# Side-chain changes in an antibody Fv modelled against ThiS

The target is the thiamine biosynthesis protein ThiS from Colwelliaceae, a small sulfur carrier.

Target sequence: MPTAKPQTASINIFINGESISLTDSSNNTLTDALTIYQQQNTALSNFALALNGEFISRADHPNTALKPNDSIDIFAPIQGG

Starting Fv: VH: DVQLQESGPSLVKPSQTLSLTCSVTGDSVSRHYWSWIRKFPGNRLEYMGYVDSDGDTTYNPSLKSRISITRDTSKNQYYLDLNSVTTEDTATYYCANNRLDYWGQGTLVTVSA VL: DIVLTQSPATLSVTPGNSVSLSCRASQSVEIELHWYQQKSHESPRLLIKFANILLSGIPSRFSGSGSGTDFTLSINSVETEDFGMYFCQQSEKSPRTFGGGTKLEIK

Folding the sequences together gives this model.
């Protein structure tokens, strides 16, 4: 039987107003949140991201840890505007 | 409006530590990410690193063993320390927010014997 | 590191004419490409973020295009205040990097 991790580190965050639960991740990063978001929504490409109103470049996503109730805004600053 | 201003020595001797202060007004250092950038003679720009809203840092790997970025939220300031400088560290140093849309005026630091 | 190659290194233009400045990335940066202007004795000024989004207060004669590896900054009808250095900067991968710049000068 696989060893289940306790779910005591579960956090909820928001992406474009949608509640996303982060569980079983020791880091709970922007990269982790986006992976879950894309499983539940259309895959992202050519997007920009703000965390709690602060732009976070994609280079920093793997190193940006999330806290409970963090708010992420994703926007596609693309053509067709 | 957010304003940033660099301060510190304009001349540093080789092997010493270059130490600069960025004073921030119009916003709180504790709520945002803050960066250091430098411009060498000849117009080459280098992104040095940042401190995030939790006080954690990310550095350009080329500087990792020599760079430290810290902050003092009570003074609304953040700092650059660059250890063991050489003449190749002569540059204009800028503080900026992480989006790089607010920049300080820049301060020229010359490293010379 | 992602290398950004800007061309031409120097671009001489008569005011009123239009120009295009090139930035090529050594690998895809998707849309994480930004353009800055720096005039003598000034700090860099962000003009365009995410390849094609003009910042508030930047004249509409500036525009950006491209994605992936090839990007263009266009200035329609260059004005005398536009002369100076132009840099591209990528934020797709750490460390963030800047291009070597294009000097826009009066012909």
């Amino acid at each position: 039987m696989p060893t289940a991790k306790p779910q005591t580190a579960s956090i909820n965050i928001f992406i474009n107003g949608e509640s996303i639960s982060l569980t079983d991740s020791s880091n709970n990063t922007l990269t982790d949140a986006l992976t879950i978001y894309q499983q539940q929504n259309t895959a992202l490409s050519n997007f920009a991201l703000a965390l709690n109103g602060e732009f976070i470049s994609r280079a920093d996503h793997p190193n940006t840890a999330l806290k409970p109730n963090d708010s992420i805004d994703i926007f596609a600053p693309i053509q067709g505007g | 409006d957010v304003q940033l201003q660099e301060s510190g020595p304009s001349l540093v001797k080789p092997s010493q530590t270059l130490s600069l202060t960025c004073s921030v007004t119009g916003d709180s250092v504790s709520r945002h990410y803050w960066s250091w950038i430098r411009k060498f003679p000849g117009n080459r720009l280098e992104y040095m690193g940042y401190v995030d809203s939790d006080g954690d840092t990310t550095y350009n790997p080329s500087l990792k063993s020599r760079i430290s970025i810290t902050r003092d939220t009570s003074k609304n300031q953040y700092y650059l320390d660059l250890n063991s400088v050489t003449t190749e560290d002569t540059a204009t140093y800028y503080c900026a927010n992480n989006r790089l849309d607010y920049w300080g005026q820049g301060t020229l630091v010359t490293v010379s014997a | 590191d992602i290398v950004l190659t800007q061309s031409p290194a120097t671009l001489s233009v008569t005011p009123g004419n239009s120009v295009s400045l090139s930035c090529r990335a050594s690998q895809s940066v998707e849309i994480e490409l930004h353009w800055y202007q720096q005039k003598s004795h000034e700090s860099p000024r962000l003009l365009i973020k995410f390849a094609n989004i003009l910042l508030s207060g930047i004249p509409s004669r500036f525009s950006g295009s491209g994605s992936g590896t090839d990007f263009t900054l266009s200035i329609n009808s260059v004005e005398t205040e536009d002369f100076g250095m132009y840099f591209c900067q990528q934020s797709e991968k750490s460390p963030r990097t800047f291009g070597g710049g294009t000097k826009l000068e009066i012909k």

The site on ThiS combines a helical stretch, R58, A59 and D60, with the strand residue A48 and loop residues including N46, F47, E54, F55, S57, N63, T64 and P77. Numbering is sequential along each chain. Antibody residues are labelled VH or VL, and unlabelled residues belong to the target. All structures and changes in binding described here are predictions, not measurements. Each variant is compared with the working design, the best up to that point.

## VH D54Y and VL F50V/E92Q

VH D54 forms a salt bridge with K67, and VL F50 lies against A48, F55 and P77. VL E92 pairs with R58 and makes a backbone hydrogen bond to A59. The variant is predicted to bind worse and cannot be placed reliably. Losing two acids and an aromatic ring could each contribute.

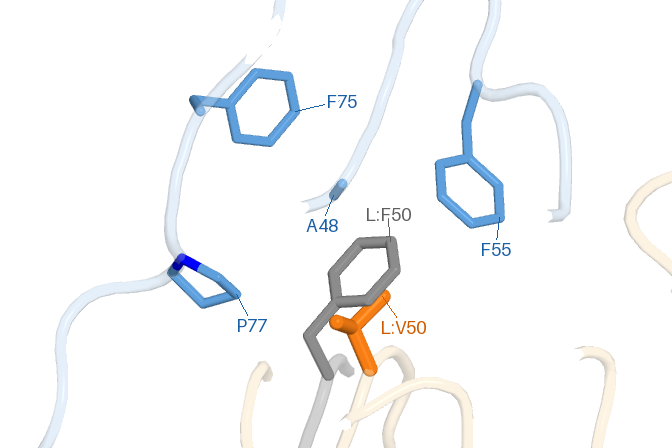
VL F50V near target A48, F55, F75 and P77, with the old side chain gray, the new one orange and the target blue. Only one of the repeated predictions is pictured each time, with dashes for its possible hydrogen bonds; some don't hold up in repeat predictions, and the text doesn't count them.

## VL E32Q

VL E32 rests against R58, forming a salt bridge to its side chain and a hydrogen bond to its backbone. Predicted affinity decreases, and the binding mode becomes uncertain. Glutamine keeps the size of glutamate, so the missing charge is the likely cause.

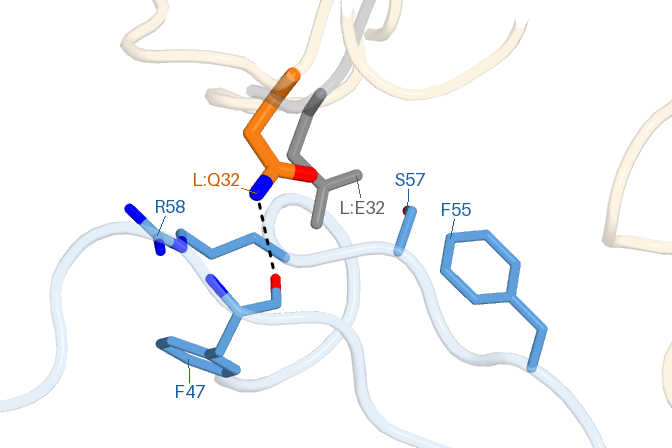
VL E32Q with target F47, F55, S57 and R58.

## VH D54G and VL F50V

These changes replace the partner of K67 and the ring covering A48, F55 and P77. The result is a predicted loss, with no dependable structure. Valine may be too short for this patch, although the glycine could also be responsible.

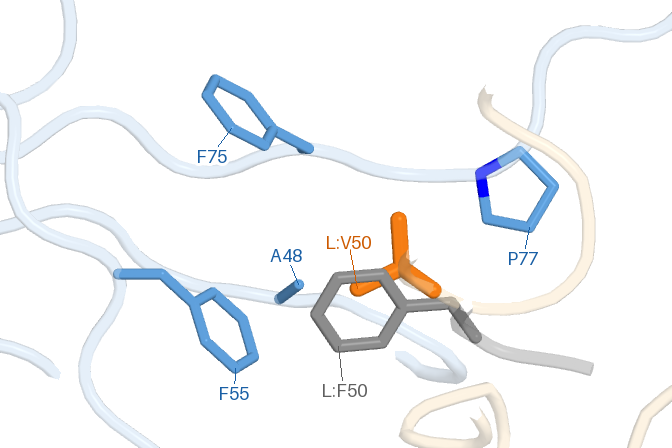
VL F50V beside target A48, F55, F75 and P77.

## VH R99N and VL E32F/E92L

VH R99 leans on F55, while VL E32 and E92 both pair with R58. The combination is expected to reduce affinity. Its orientation is unresolved, but hydrophobic side chains plausibly make poor substitutes for acids beside an arginine.

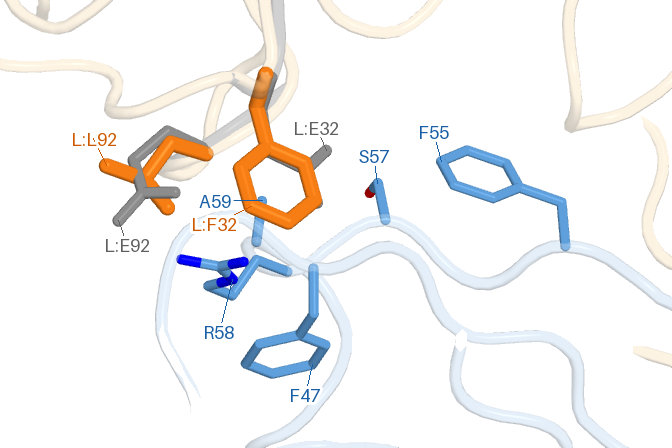
VL E32F/E92L, overlaid on the earlier design's pose, with target F47, F55, S57, R58 and A59.

## VL I31T/E32D/S94F

VL I31 contacts N46, F47 and P77, VL E32 holds R58, and VL S94 grazes A59. This variant is predicted to bind worse, and its contacts cannot be assigned. Aspartate may fall short of R58, though the more polar threonine or the bulky phenylalanine could equally be at fault.

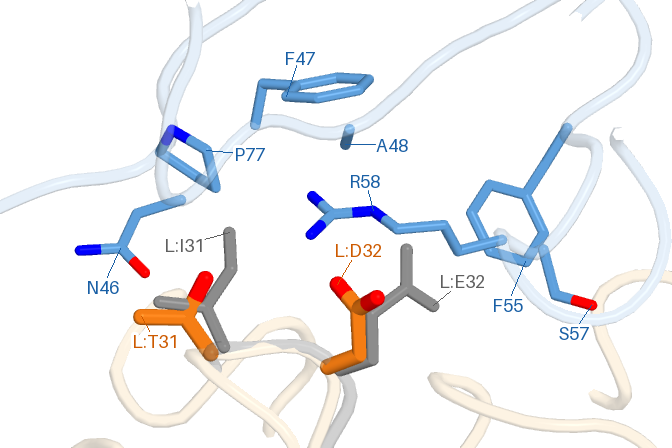
VL I31T/E32D, superposed on the earlier design's pose, with target N46, F47, A48, F55, S57, R58 and P77.

## VH Y50R and VL S91R/S94N

VH Y50 hydrogen-bonds to D60, VL S91 makes backbone hydrogen bonds with R58 and A59, and VL S94 lies at the edge of A59. Together the changes are predicted to be deleterious. No reliable complex emerges; one possibility is that arginine crowds the close backbone approach at VL 91.

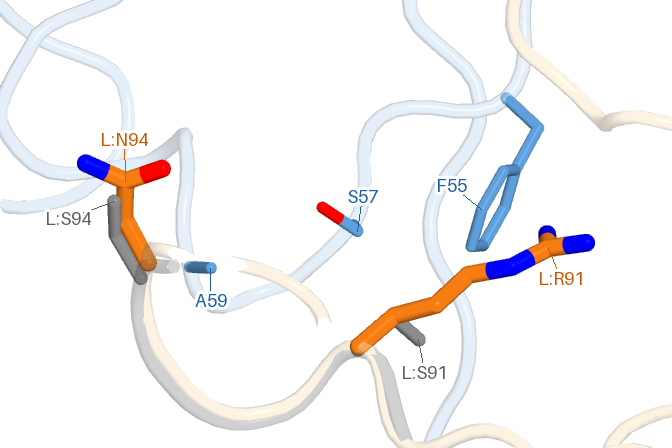
VL S91R/S94N, laid over the earlier design's pose, with target F55, S57 and A59.

## VH R99K and VL S94D

VH R99 sits against F55, and VL S94 has only slight contact with A59. Predicted affinity increases, and this becomes the working design. VH K99 forms a salt bridge with E54, while VL D94 remains peripheral. Elsewhere, VH Y33 meets D60, VL E30 meets N46 and VL I31 meets A48. VH H32 loses its hydrogen bond to E54, VH Y50 draws back from D60, and VH D54 releases K67. The new salt bridge may help, but neither change is isolated.

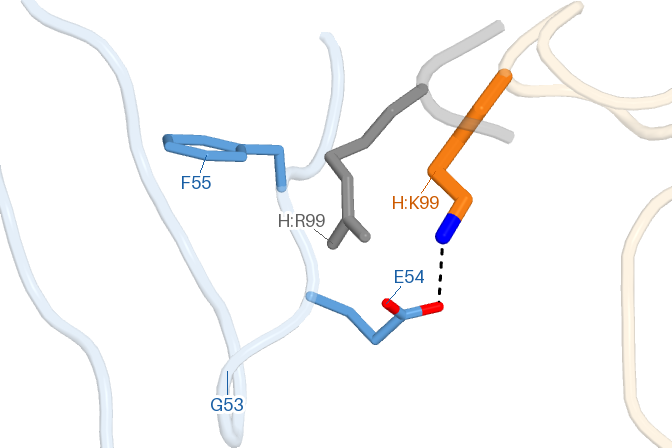
VH R99K with target G53, E54 and F55.

## VH Y33R

VH Y33 now lies against D60 and hydrogen-bonds to the backbone of N63. The change is predicted to be beneficial and is carried forward. Arginine keeps both interactions and adds a salt bridge with D60 and a hydrogen bond to T64. A long, positive hydrogen-bond donor appears well matched to this acidic, polar surface.

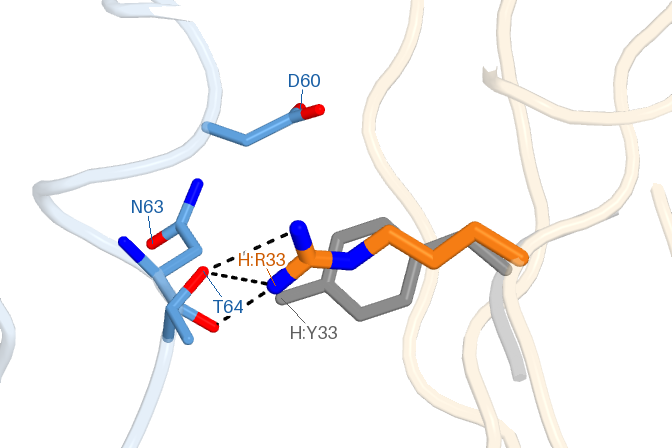
VH Y33R alongside target D60, N63 and T64.

## VH R33I/N98T and VL E32Y

VH R33 engages D60, N63 and T64, VH N98 hydrogen-bonds to D60, and VL E32 contacts S57 and R58. A large predicted loss follows, with no trustworthy placement of the Fv. Removing the charged partners of both D60 and R58 is a likely explanation.

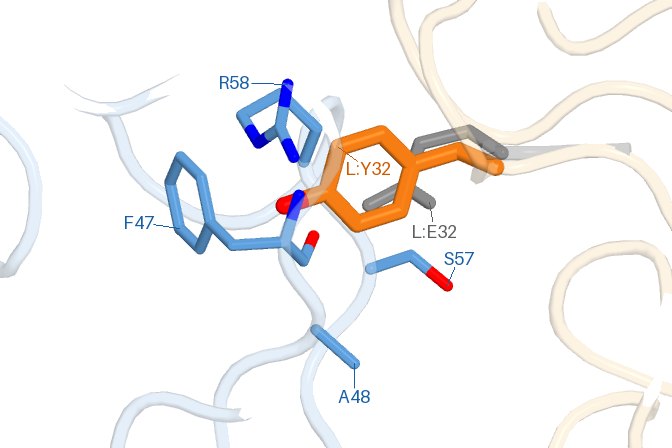
VL E32Y, overlaid on the earlier design's pose, with target F47, A48, S57 and R58.

## VL K93R

VL K93 only brushes A59. The change is predicted to be neutral and is not kept. Arginine makes the same marginal contact, as might be expected of a conservative swap at the rim.

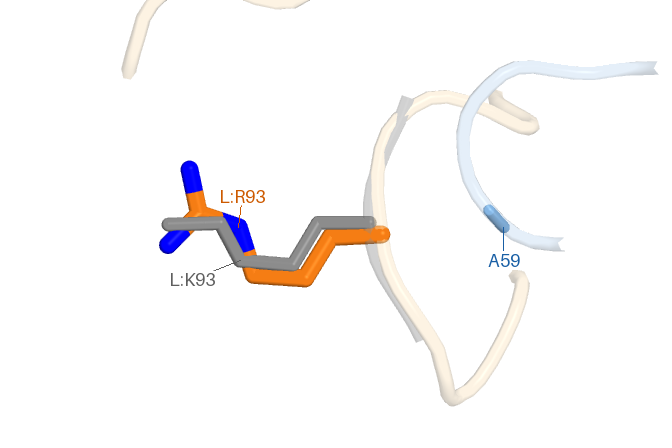
VL K93R near target A59.

## VH D54G and VL F50W

VH D54 no longer has a consistent partner, and VL F50 covers A48 and F55. The pair is expected to reduce affinity. VL W50 retains only F55, VL I31 loses A48, and VL K49 loses F55, although VH H32 regains its bond to E54. The larger ring may disturb the local fit, but an indirect effect of the glycine, which makes no lasting contact, remains possible.

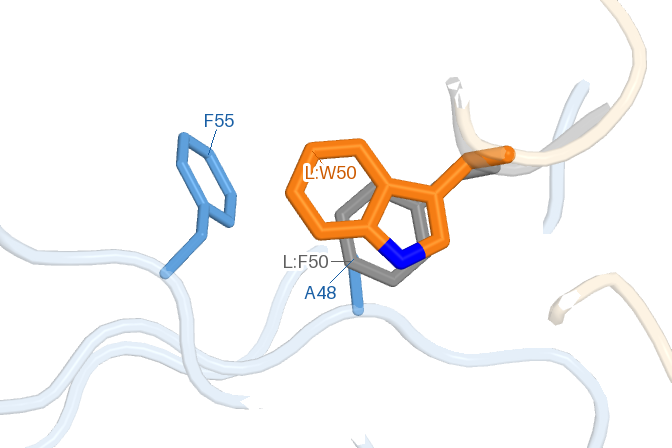
VL F50W with target A48 and F55.

## VH R33E

VH R33 pairs with D60 and hydrogen-bonds to N63 and T64. The variant is predicted to bind far worse, and its position on the target is uncertain. Glutamate would face D60 with a like charge and cannot donate those hydrogen bonds, which supports a preference for positive charge here.

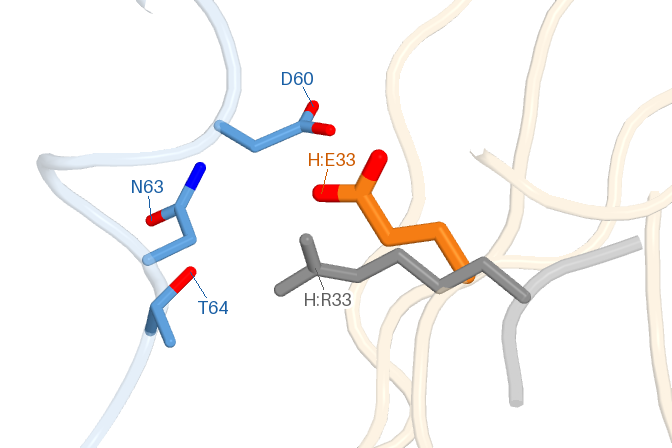
VH R33E beside target D60, N63 and T64.

## VL F50Y/L55E

VL F50 contacts A48 and F55, whereas VL L55 has no regular contact with the target. The outcome is a predicted gain, and both changes enter the working design. Tyrosine keeps the same partners and VL E55 acquires none, so the contacts do not explain the improvement.

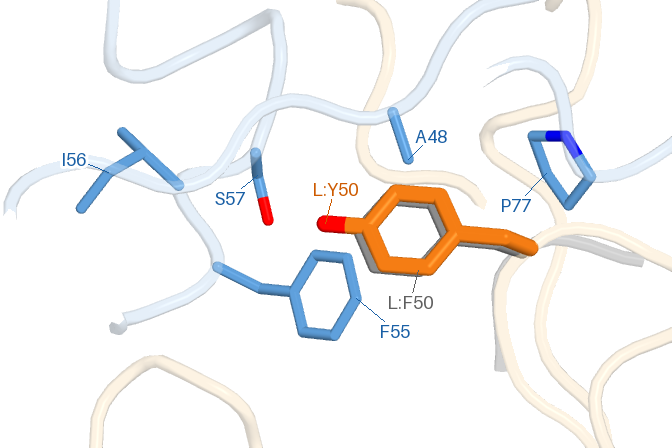
VL F50Y with target A48, F55, I56, S57 and P77.

## VH K99N and VL E32Q

VH K99 pairs with E54, and VL E32 contacts S57 and pairs with R58. Predicted affinity decreases sharply. Both salt bridges disappear: VH N99 rests on F55, and VL Q32 stays against R58 but hydrogen-bonds to the F47 backbone. VL S91 gains a backbone bond with R58. The earlier result for VL E32Q alone suggests that it explains at least part of the loss.

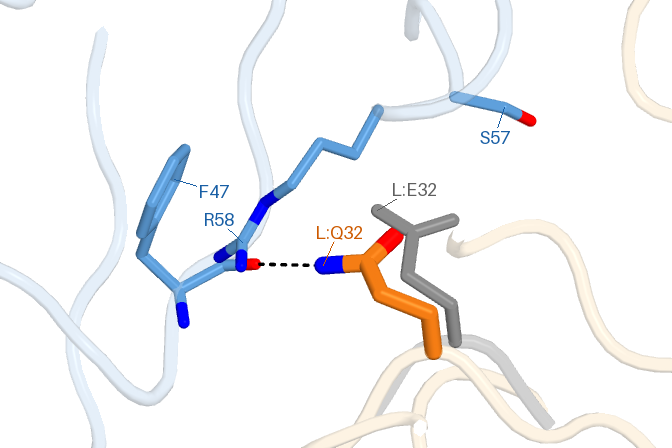
VL E32Q among target F47, S57 and R58.

## VH Y50K/K99N and VL Y50F

VH Y50 skims D60 and N63, VH K99 pairs with E54, and VL Y50 covers A48 and F55. This variant is predicted to bind better and becomes the working design. VH K50 forms a salt bridge with D60, VH N99 hydrogen-bonds to the F55 backbone, and VL F50 keeps the tyrosine's contacts. The new pairing with D60 may offset the one lost at E54, though the individual contributions are unknown.

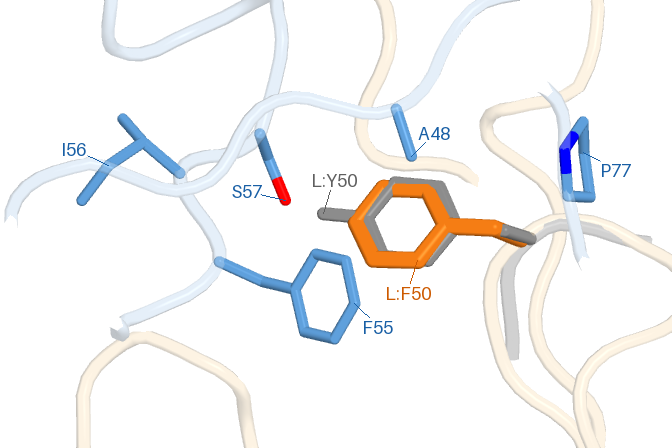
VL Y50F with target A48, F55, I56, S57 and P77.

## The resulting Fv

The best design carries VH Y33R/Y50K/R99N and VL L55E/S94D. It is predicted to bind far better than the starting Fv, and its modelled interface is moderately confident.

Final Fv: VH: DVQLQESGPSLVKPSQTLSLTCSVTGDSVSRHRWSWIRKFPGNRLEYMGKVDSDGDTTYNPSLKSRISITRDTSKNQYYLDLNSVTTEDTATYYCANNNLDYWGQGTLVTVSA VL: DIVLTQSPATLSVTPGNSVSLSCRASQSVEIELHWYQQKSHESPRLLIKFANILESGIPSRFSGSGSGTDFTLSINSVETEDFGMYFCQQSEKDPRTFGGGTKLEIK

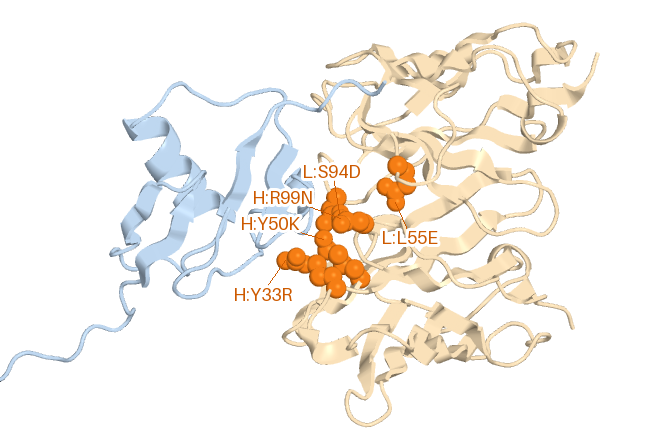
The whole final complex, with the target pale blue, the Fv pale orange and side chains that differ from the start as orange spheres.

## What the predictions favor

Around R58, the predictions favor acids, supplied by VL E30, E32 and E92. The evidence is clearest at VL 32, where glutamine alone lowers predicted affinity and every variant lacking the glutamate fares worse. The backbones of VL S91 and E92 also bond to A59, so bulk at VL 91 may be risky.

Around D60, they favor positive charges and hydrogen-bond donors: VH R33, K50 and N98, and VL R96. In the final model, VH K50 and VL R96 make the salt bridges, while VH R33 lies against D60 and bonds to N63 and T64. An acid at VH 33 is strongly disfavored. VL D94 also sits near the like charge of D60 and has no separately established benefit.

The surface formed by F47, A48, F55 and P77 takes hydrophobic side chains, chiefly VL I31 and phenylalanine or tyrosine at VL 50. Valine and tryptophan at VL 50 appear less suitable, although neither is tested alone. VH 99 can accommodate lysine directed at E54 or asparagine bonded to the F55 backbone, so a salt bridge to E54 appears dispensable.